Side-chain requirements of a minibinder for a Fibrobacter DUF6973 protein

The target, a DUF6973 domain-containing protein from an unclassified Fibrobacter, has the sequence: MGKFDSCDAVARIVFSHSYSCTSKAINFAEAIKNESPAQDDRGSWAGALRHVMWQADITSKHSAYIARKIGECHEVNYSPDTSKRFFSNLDDADSTADLLNNEIGRKNGLNRWYLTSKEQMLRALWEARTNGLFKVRQTPWGQYEVFREKMDDNTYRKHFDNVKRKLW

The starting design, a minibinder of 78 residues, has the sequence: QRFRFDFDFDDLDEAAGLDLPYDPEDEAKFFSKYADLGEKFQKLKNSGKNNREELKKLYKQMRQLLKEHYEKAREKNQ

Here is the predicted structure of the unmutated complex.
């Protein structure tokens, strides 16, 4: 009896109620990708922003507890210890970055019941600008490193304007 | 819109985002009941009818269920 025993019930919640949060996060990430094309969401700005916005939106509309369970059931390589930063493969690094960004998102969503999903998109961009988000990069030795990067002002303003143009 | 479901009531307490320990059986029961209410809510919302009061009632039921689950989990950790 571990944390994963409830994932079947959690899947019903994702399908029936929090799915609209998920589809909006996907649309958000697609807008980021289209403005700065990359073939792979893993470890990218689009991936990081998707998780922060997604978890913030679920938290504000449901609860951080529900958001956490959904996020944990969602990760392919779930691990409760997110202190590791160097990995031999991209999937493990990405899962760790995703869990760390999920935590940021849940914190941003607390006490924000009044915000729309679109406002949560802009708040995720602001978080990236001010405190940074977790991303993945490849080291010279072929490892994958989870690191926190602040989004520069020009990139932030470009994505802010793009998201408002495409999703408002 | 500032509210996702366009509800107009003031009794929305912010549930604590605390990482509470869980009893797996209690958690499974909670998520099952929460999913049942959530499906009912979505069907009513998608019906295209003006169901604001029923949606508000369902949302309050879901919030109450969550509060009771937190309270039970908190009591078990004392």
């Amino acid at each position: 009896m571990g944390k994963f025993d409830s994932c079947d019930a959690v899947a019903r919640i994702v399908f029936s109620h929090s799915y609209s949060c998920t589809s909006k996060a996907i649309n958000f990430a697609e807008a980021i990708k289209n403005e700065s094309p990359a073939q792979d969401d893993r470890g990218s700005w689009a991936g990081a922003l998707r998780h922060v916005m997604w978890q913030a939106d679920i938290t504000s509309k449901h609860s951080a507890y529900i958001a956490r369970k959904i996020g944990e059931c969602h990760e392919v390589n779930y691990s409760p210890d997110t202190s590791k930063r160097f990995f031999s493969n991209l999937d493990d690094a990405d899962s760790t970055a995703d869990l760390l960004n999920n935590e940021i998102g849940r914190k941003n969503g607390l006490n924000r019941w009044y915000l729309t999903s679109k406002e949560q998109m802009l708040r995720a961009l602001w978080e990236a600008r001010t405190n940074g988000l977790f991303k993945v990069r490849q080291t010279p030795w072929g490892q994958y490193e989870v690191f926190r990067e602040k989004m520069d002002d020009n990139t932030y303003r470009k994505h802010f304007d793009n998201v408002k143009r495409k999703l408002w | 819109q500032r509210f996702r479901f366009d509800f107009d009531f003031d009794d929305l307490d912010e549930a604590a985002g605390l990482d509470l320990p869980y009893d797996p059986e209690d958690e499974a029961k909670f998520f099952s009941k929460y999913a049942d209410l959530g499906e009912k809510f979505q069907k009513l919302k998608n019906s295209g009818k003006n169901n604001r009061e029923e949606l508000k009632k369902l949302y309050k039921q879901m919030r109450q269920l969550l509060k009771e689950h937190y309270e039970k989990a908190r009591e078990k950790n004392q």

The site is mostly helical. One stretch of the target, from Asp5 to His17, presents Val10, Arg12, Ile13 and Ser16, and another presents His62, Tyr65, Ile66, Arg68 and Lys69. The binder meets them largely through its second helix. All structures here are computed, and every effect on binding is estimated from those models rather than measured. Each mutant is made from, and compared with, the working design, meaning the best one so far.

The first mutation, p.Tyr22Gly, removes a binder loop side chain that rests on target Lys3 and hydrogen-bonds to its backbone. The mutant is predicted to be about as able to bind as the starting design, which is retained. Gly22 has no lasting contact, and a few packing contacts elsewhere lapse, so the link to Lys3 appears dispensable.

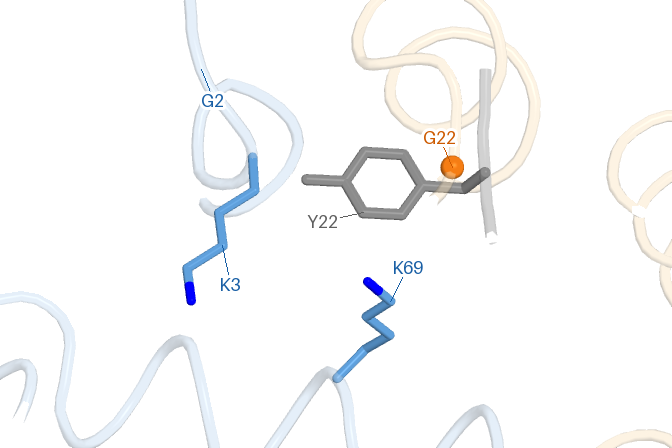
The p.Tyr22Gly site near target Gly2, Lys3 and Lys69, with the old side chain gray, the new one orange and target residues blue in all close-ups. Dashes in these pictures mark polar contacts in a single prediction; the text counts only contacts that most of the models share.

The mutant p.Glu27Leu/p.Gln42Met alters the binder's second helix. Glu27 hydrogen-bonds to target Ser6 and Tyr65, lies against Tyr65 and Lys69, and forms a salt bridge with Lys69; Gln42 packs against and hydrogen-bonds to target His17. Predicted binding goes down, and no reliable bound structure emerges. Nonpolar replacements would forfeit polar bonds at both places, though either mutation could be responsible.

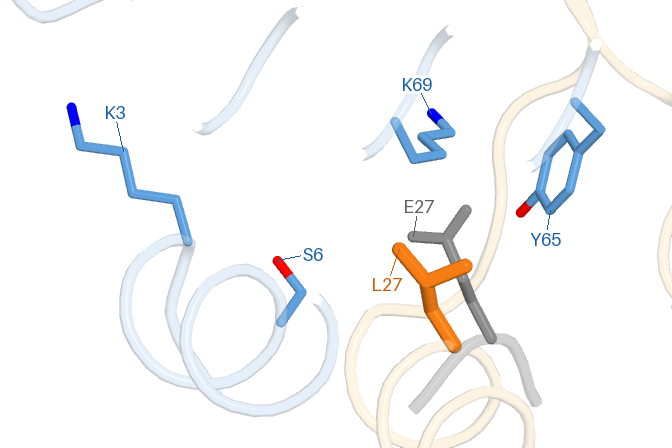
The p.Glu27Leu site with target Lys3, Ser6, Tyr65 and Lys69.

In p.Pro24Asn/p.Glu27Lys, the same glutamate changes along with binder Pro24, which has no persistent target contact. The pair hurts modelled binding and leaves the binder's placement uncertain. A lysine facing target Lys69 could turn attraction into repulsion, while losing the proline might affect the start of the helix.

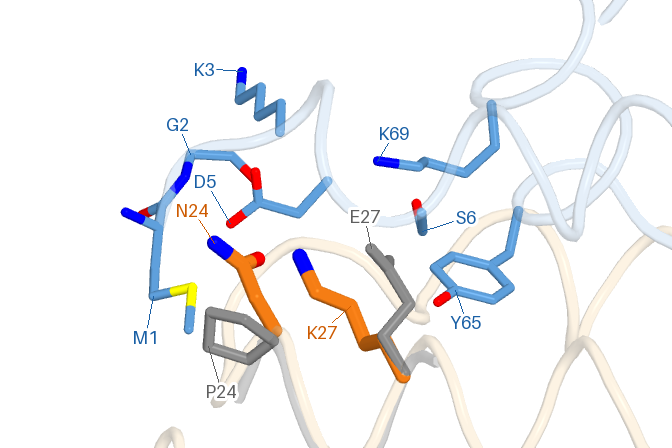
The p.Pro24Asn/p.Glu27Lys mutant overlaid on the earlier pose, near target Lys3, Ser6, Tyr65 and Lys69.

The mutant p.Phe3Tyr/p.Ala35Phe/p.Leu66Met combines three changes. Binder Phe3 grazes target Trp113, Ala35 sits against target Arg12, and Leu66 lightly touches target His62, Ser63 and Tyr65. With these mutations in place, the target is predicted to be engaged less well than by the working design. The complex is not modelled with confidence. A phenyl ring may be too large for the space at position 35, but that change is not isolated.

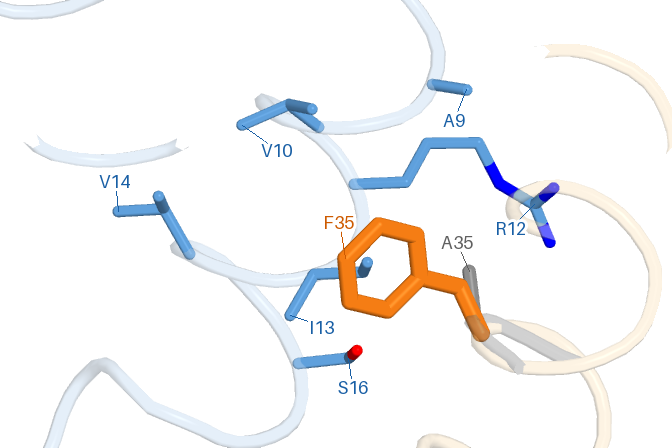
The p.Ala35Phe site overlaid on the earlier pose, with target Ala9, Arg12, Ile13 and Ser16.

On its own, p.Leu66Val shortens the third-helix residue that brushes target His62, Ser63 and Tyr65. This is expected to leave the binder less able to bind, and no dependable pose is found. Such light contacts hardly explain the loss. Leucine's particular shape may support the binder's own packing, and β-branched valine is also less suited to a helix.

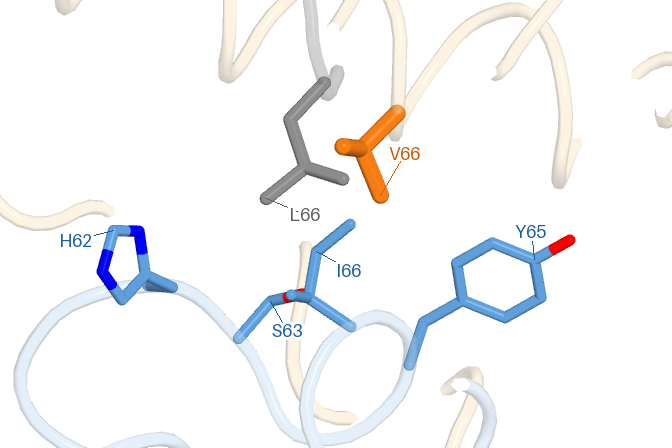
The p.Leu66Val site with target His62, Ser63, Tyr65 and Ile66.

The mutant p.Glu14Asp/p.Glu27Arg changes binder Glu14, in marginal contact with target Asn111, and Glu27, the partner of target Lys69. Computed binding falls, with no trustworthy arrangement of the chains. The first substitution conserves charge, so charge reversal beside Lys69 is the likelier cause, although the two are not separated.

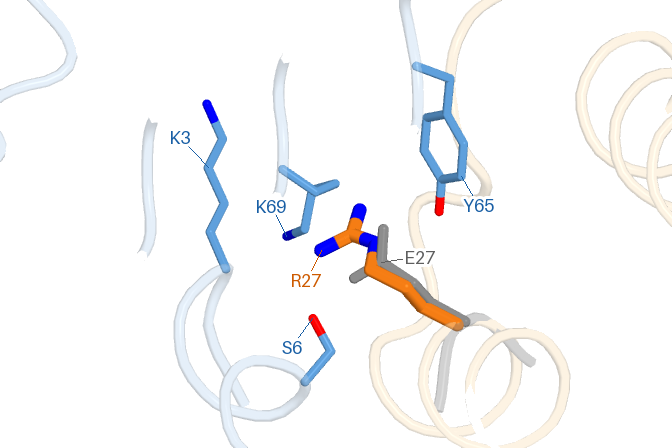
The p.Glu27Arg site overlaid on the earlier pose, with target Ser6, Tyr65 and Lys69.

In p.Glu27Ala/p.Met62Gly, the glutamate that bonds to target Ser6, Tyr65 and Lys69 is truncated, as is binder Met62, which has no regular contact with the target. The combination harms predicted binding, and the docking is unresolved. Alanine cannot make the glutamate's polar bonds, and glycine may independently loosen the third helix.

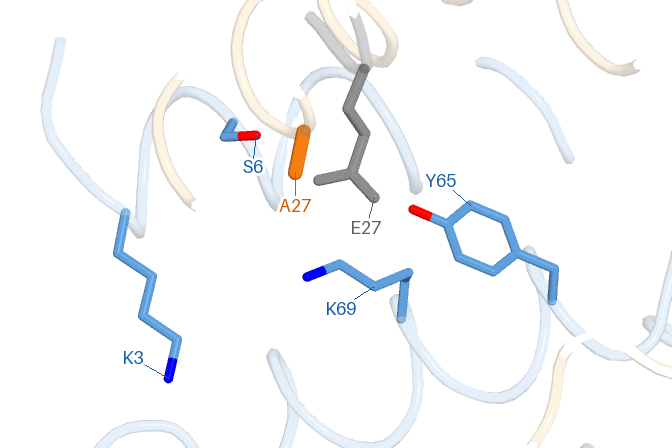
The p.Glu27Ala site with target Lys3, Ser6, Tyr65 and Lys69.

The mutant p.Asp19Lys/p.Tyr70Ala replaces binder Asp19, salt-bridged to target Arg68, and Tyr70, which has no stable contact at this stage. It is predicted to engage the target less well than the working design, and yields no credible pose. Lysine might be repelled by Arg68, or removing the ring might weaken the binder's fold.

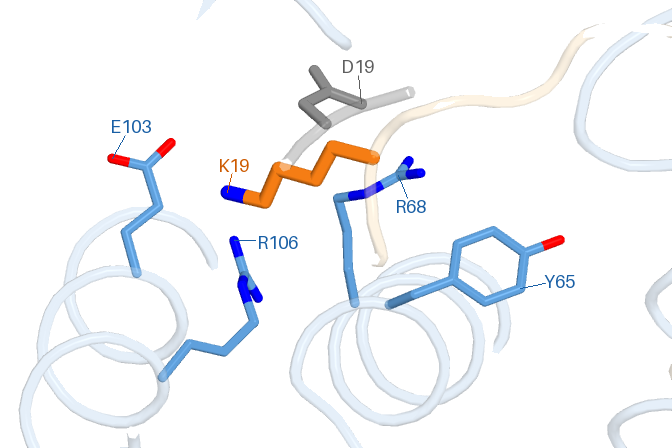
The p.Asp19Lys site overlaid on the earlier pose, with target Tyr65, Arg68, Glu103 and Arg106.

In p.Glu14Gly/p.Asp19Asn/p.Phe30Tyr, the binder residues affected are Glu14 at the edge of target Asn111, Asp19 paired with target Arg68, and Phe30 lying on target Tyr65 and Ile66. The mutant is thought, from the prediction, to be less able to bind. Its position is uncertain, and each change has a plausible cost: a more flexible helix, a lost charge pair, or a hydroxyl in a hydrophobic contact.

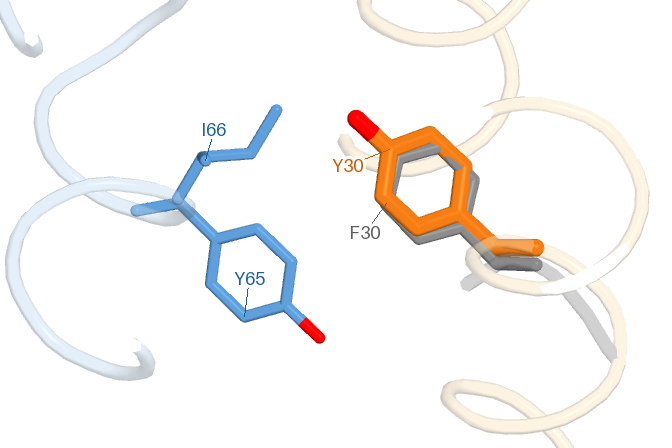
The p.Phe30Tyr site overlaid on the earlier pose, with target Tyr65 and Ile66.

The mutant p.Glu14Arg/p.Asp19Asn/p.Phe30Trp revisits those binder positions, beside target Asn111, Arg68 and the Tyr65–Ile66 patch respectively. Predicted binding drops, again without a convincing complex. The patch may not accept a ring larger than phenylalanine's, but this mutant shares Asn19 with the previous one, and that could account for both results.

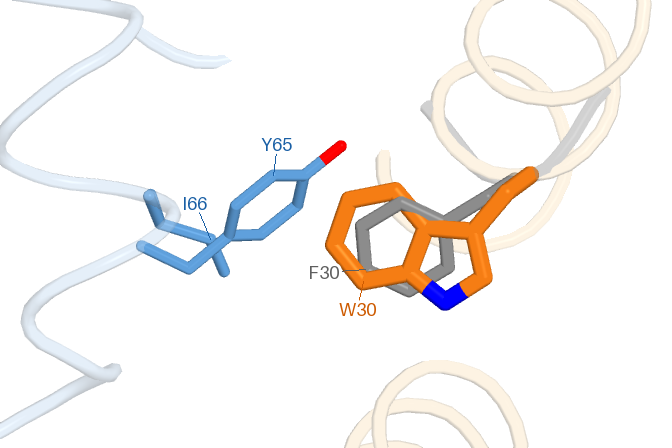
The p.Phe30Trp site overlaid on the earlier pose, with target Tyr65 and Ile66.

In p.Arg4Val/p.Leu66Ala, binder Arg4 starts with no consistent target contact, and Leu66 only skims target His62, Ser63 and Tyr65. The pair is computed to hurt binding, and the binder cannot be placed reliably. Together with the valine mutant, this suggests that position 66 needs leucine's shape, although the change at position 4 may contribute.

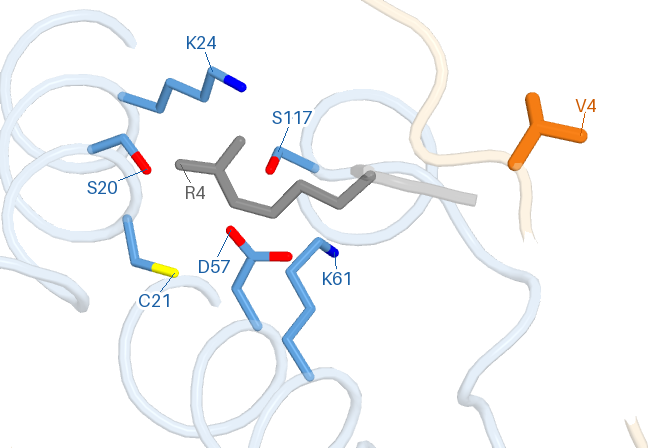
The p.Arg4Val site overlaid on the earlier pose, with target Ser20, Lys24, Asp57 and Lys61.

The mutant p.Tyr34Trp/p.Arg63Gly/p.His69Phe alters three hydrogen-bonding residues of the binder. Tyr34 covers target Ile13 and Ile66 and bonds to His62, Arg63 bonds to the backbone of target His62, and His69 both packs against and bonds to target Tyr65. The target is expected to be engaged less well than by the working design. No secure pose results. Disrupting these bonds together is a reasonable explanation, but their separate worth is unknown.

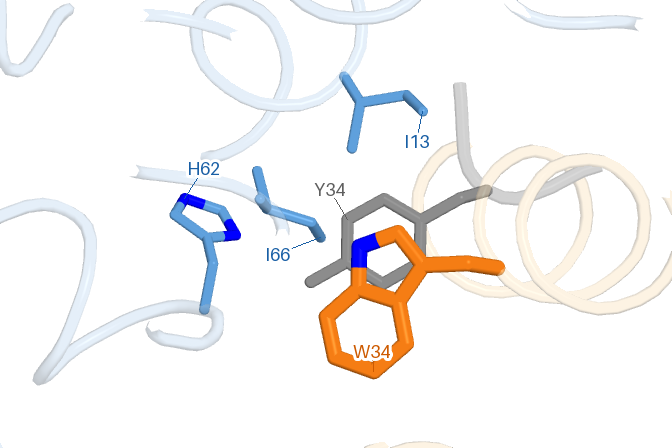
The p.Tyr34Trp site with target Ile13, His62 and Ile66.

The single mutation p.Glu14Tyr replaces the first-helix residue that just reaches target Asn111. It is predicted to leave the binder better able to bind, and the mutant becomes the working design. Tyr14 itself has no sustained contact. Binder Leu18 gains packing against target Tyr65, while binder Arg2 loses target Tyr114 and Glu119, and Phe31 loses target Ala9. The benefit seems indirect, perhaps a reseating of the first helix.

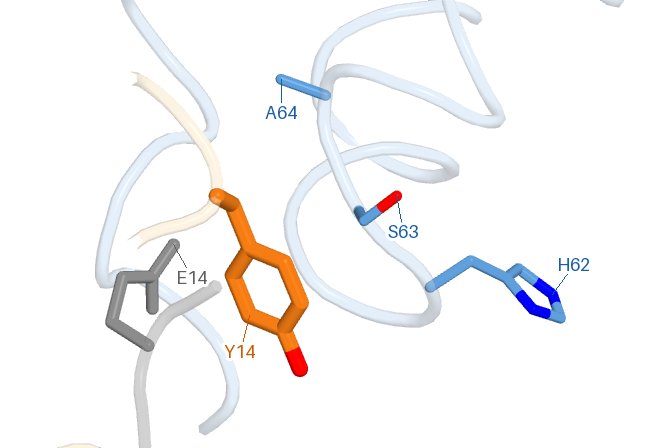
The p.Glu14Tyr site with target His62, Ser63 and Ala64, the old binder overlaid on the new pose.

In p.Tyr22His/p.Gly38Phe, binder Tyr22 by now rests on target Tyr65, and Gly38 makes only glancing contact with target Ser16 and His17. Predicted binding goes up greatly, and both mutations join the working design. His22 keeps the Tyr65 contact, while Phe38 packs against target Ile13, Ser16, His17 and His62. Binder Glu39 gains packing with target Arg12, and Gln42 loses its hydrogen bond to His17. The new ring probably fills space that glycine leaves empty, bridging both stretches of the site, though it is not tested without His22.

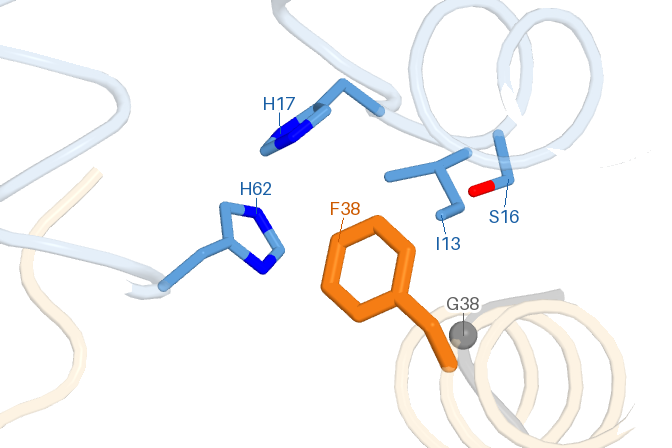
The p.Gly38Phe site with target Ile13, Ser16, His17 and His62.

The mutant p.Leu18Val/p.Glu27Asn/p.Phe31Asp alters three binder residues in direct contact. Leu18 lies against target Ala64 and Arg68, with a backbone hydrogen bond to the latter, and Glu27 bonds to Tyr65 and Lys69. Phe31 nestles among target Ser6, Val10, Ile13, Tyr65, Ile66 and Lys69. The combination severely hurts modelled binding, and no reliable pose remains. Putting a carboxylate in the largely hydrophobic seat of Phe31 is probably costly, on top of the lost salt bridge and the shorter residue at position 18.

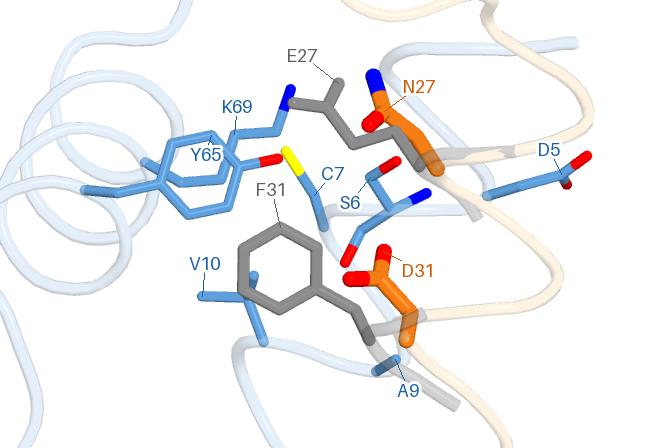
The p.Glu27Asn and p.Phe31Asp sites overlaid on the earlier pose, with target Ser6, Val10, Tyr65 and Lys69.

The mutation p.Glu27Gln removes the charge but keeps the size of the binder residue that hydrogen-bonds to target Tyr65 and ion-pairs with Lys69. With it in place, the target is predicted to be engaged less well than by the working design. Gln27 retains the Tyr65 bond and still lies against Lys69, but the salt bridge is gone; binder Arg2 also leaves target Thr116. This points to the negative charge itself, consistent with every earlier replacement of Glu27.

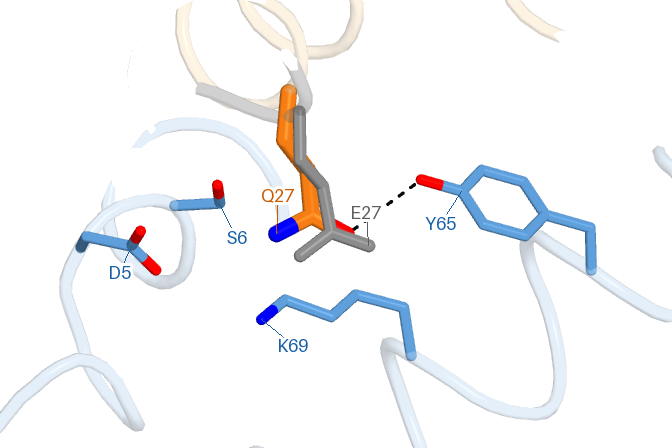
The p.Glu27Gln site with target Asp5, Ser6, Tyr65 and Lys69.

In p.Phe7Lys/p.Ala15Gln/p.Ser32Thr, binder Phe7 has no steady partner on the target, Ala15 grazes target Leu110, and Ser32 grazes target Ala9 and Arg12. The mutant is expected to be better able to bind and is adopted as the working design. Lys7 and Gln15 make no lasting contacts, and Thr32 touches as lightly as serine. Elsewhere, binder Phe9 and Asp13 come to pack against target Ser63, Asp13 bonds to the backbone of target Ala64, and binder Arg2 leaves target Thr116. The first helix may sit more closely, but no one mutation can be credited.

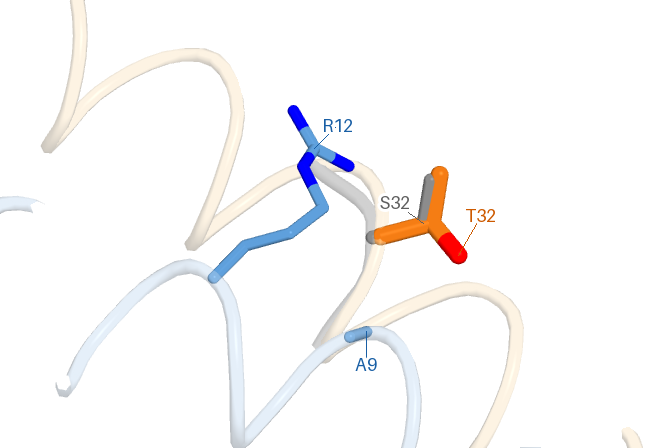
The p.Ser32Thr site with target Ala9 and Arg12.

The mutant p.Arg4Tyr/p.Glu27Pro/p.Ala35Gly changes binder Arg4, now against target Trp113, Glu27, bonded to target Tyr65 and Lys69, and Ala35, against target Arg12 and Ile13. Predicted binding falls sharply, so the working design stands. Tyr4 has no persistent contact, Pro27 merely brushes Ser6 and Tyr65, and Gly35 scarcely reaches alanine's partners. Binder Leu18 loses target Ala64 and Arg68, and new contacts from binder Arg2, Asp10 and Asp23 apparently do not compensate. Beyond the lost salt bridge, proline and glycine may both disturb the second helix.

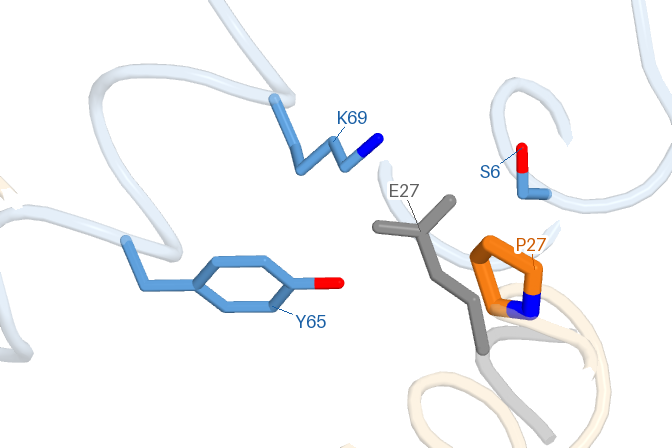
The p.Glu27Pro site with target Ser6, Tyr65 and Lys69.

The best design overall is p.Phe7Lys/p.Glu14Tyr/p.Ala15Gln/p.Tyr22His/p.Ser32Thr/p.Gly38Phe. It has a confidently modelled interface and is predicted to bind far better than the starting design. Its sequence is: QRFRFDKDFDDLDYQAGLDLPHDPEDEAKFFTKYADLFEKFQKLKNSGKNNREELKKLYKQMRQLLKEHYEKAREKNQ

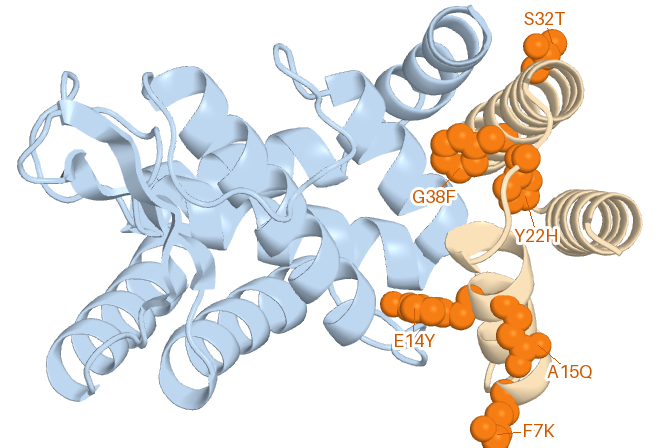
The whole final complex, with the target pale blue, the binder pale orange and side chains that differ from the start as orange spheres.

For this target, the predictions favor an aromatic face on the binder's second helix. Phe30, Phe31 and Tyr34 cover the surface formed by target Val10, Ile13, Tyr65 and Ile66, and Phe38 extends that cover to Ser16, His17 and His62. Acidic residues meet the basic rim. Binder Glu27 with target Lys69 is the best-supported pairing, since even glutamine falls short, while binder Asp36 and Glu39 pair with target Arg12. Binder Leu18, His22, His69 and Tyr70 surround target Tyr65, Asp13 and Arg63 bond to the target backbone, and Leu66 packs against target Ile66. Tyrosine is favored over glutamate at position 14, and in the final model it rests on target Leu110.

The predictions most directly argue against removing the charge at binder position 27 or shortening Leu66. With less certainty, because the mutations come in combination, they disfavor a charged residue at 31, larger rings at 30 and 34, either bulk or glycine at 35, and loss of the acid at 19. They also favor exploring the interface margins, where changes with little contact of their own can improve the modelled fit.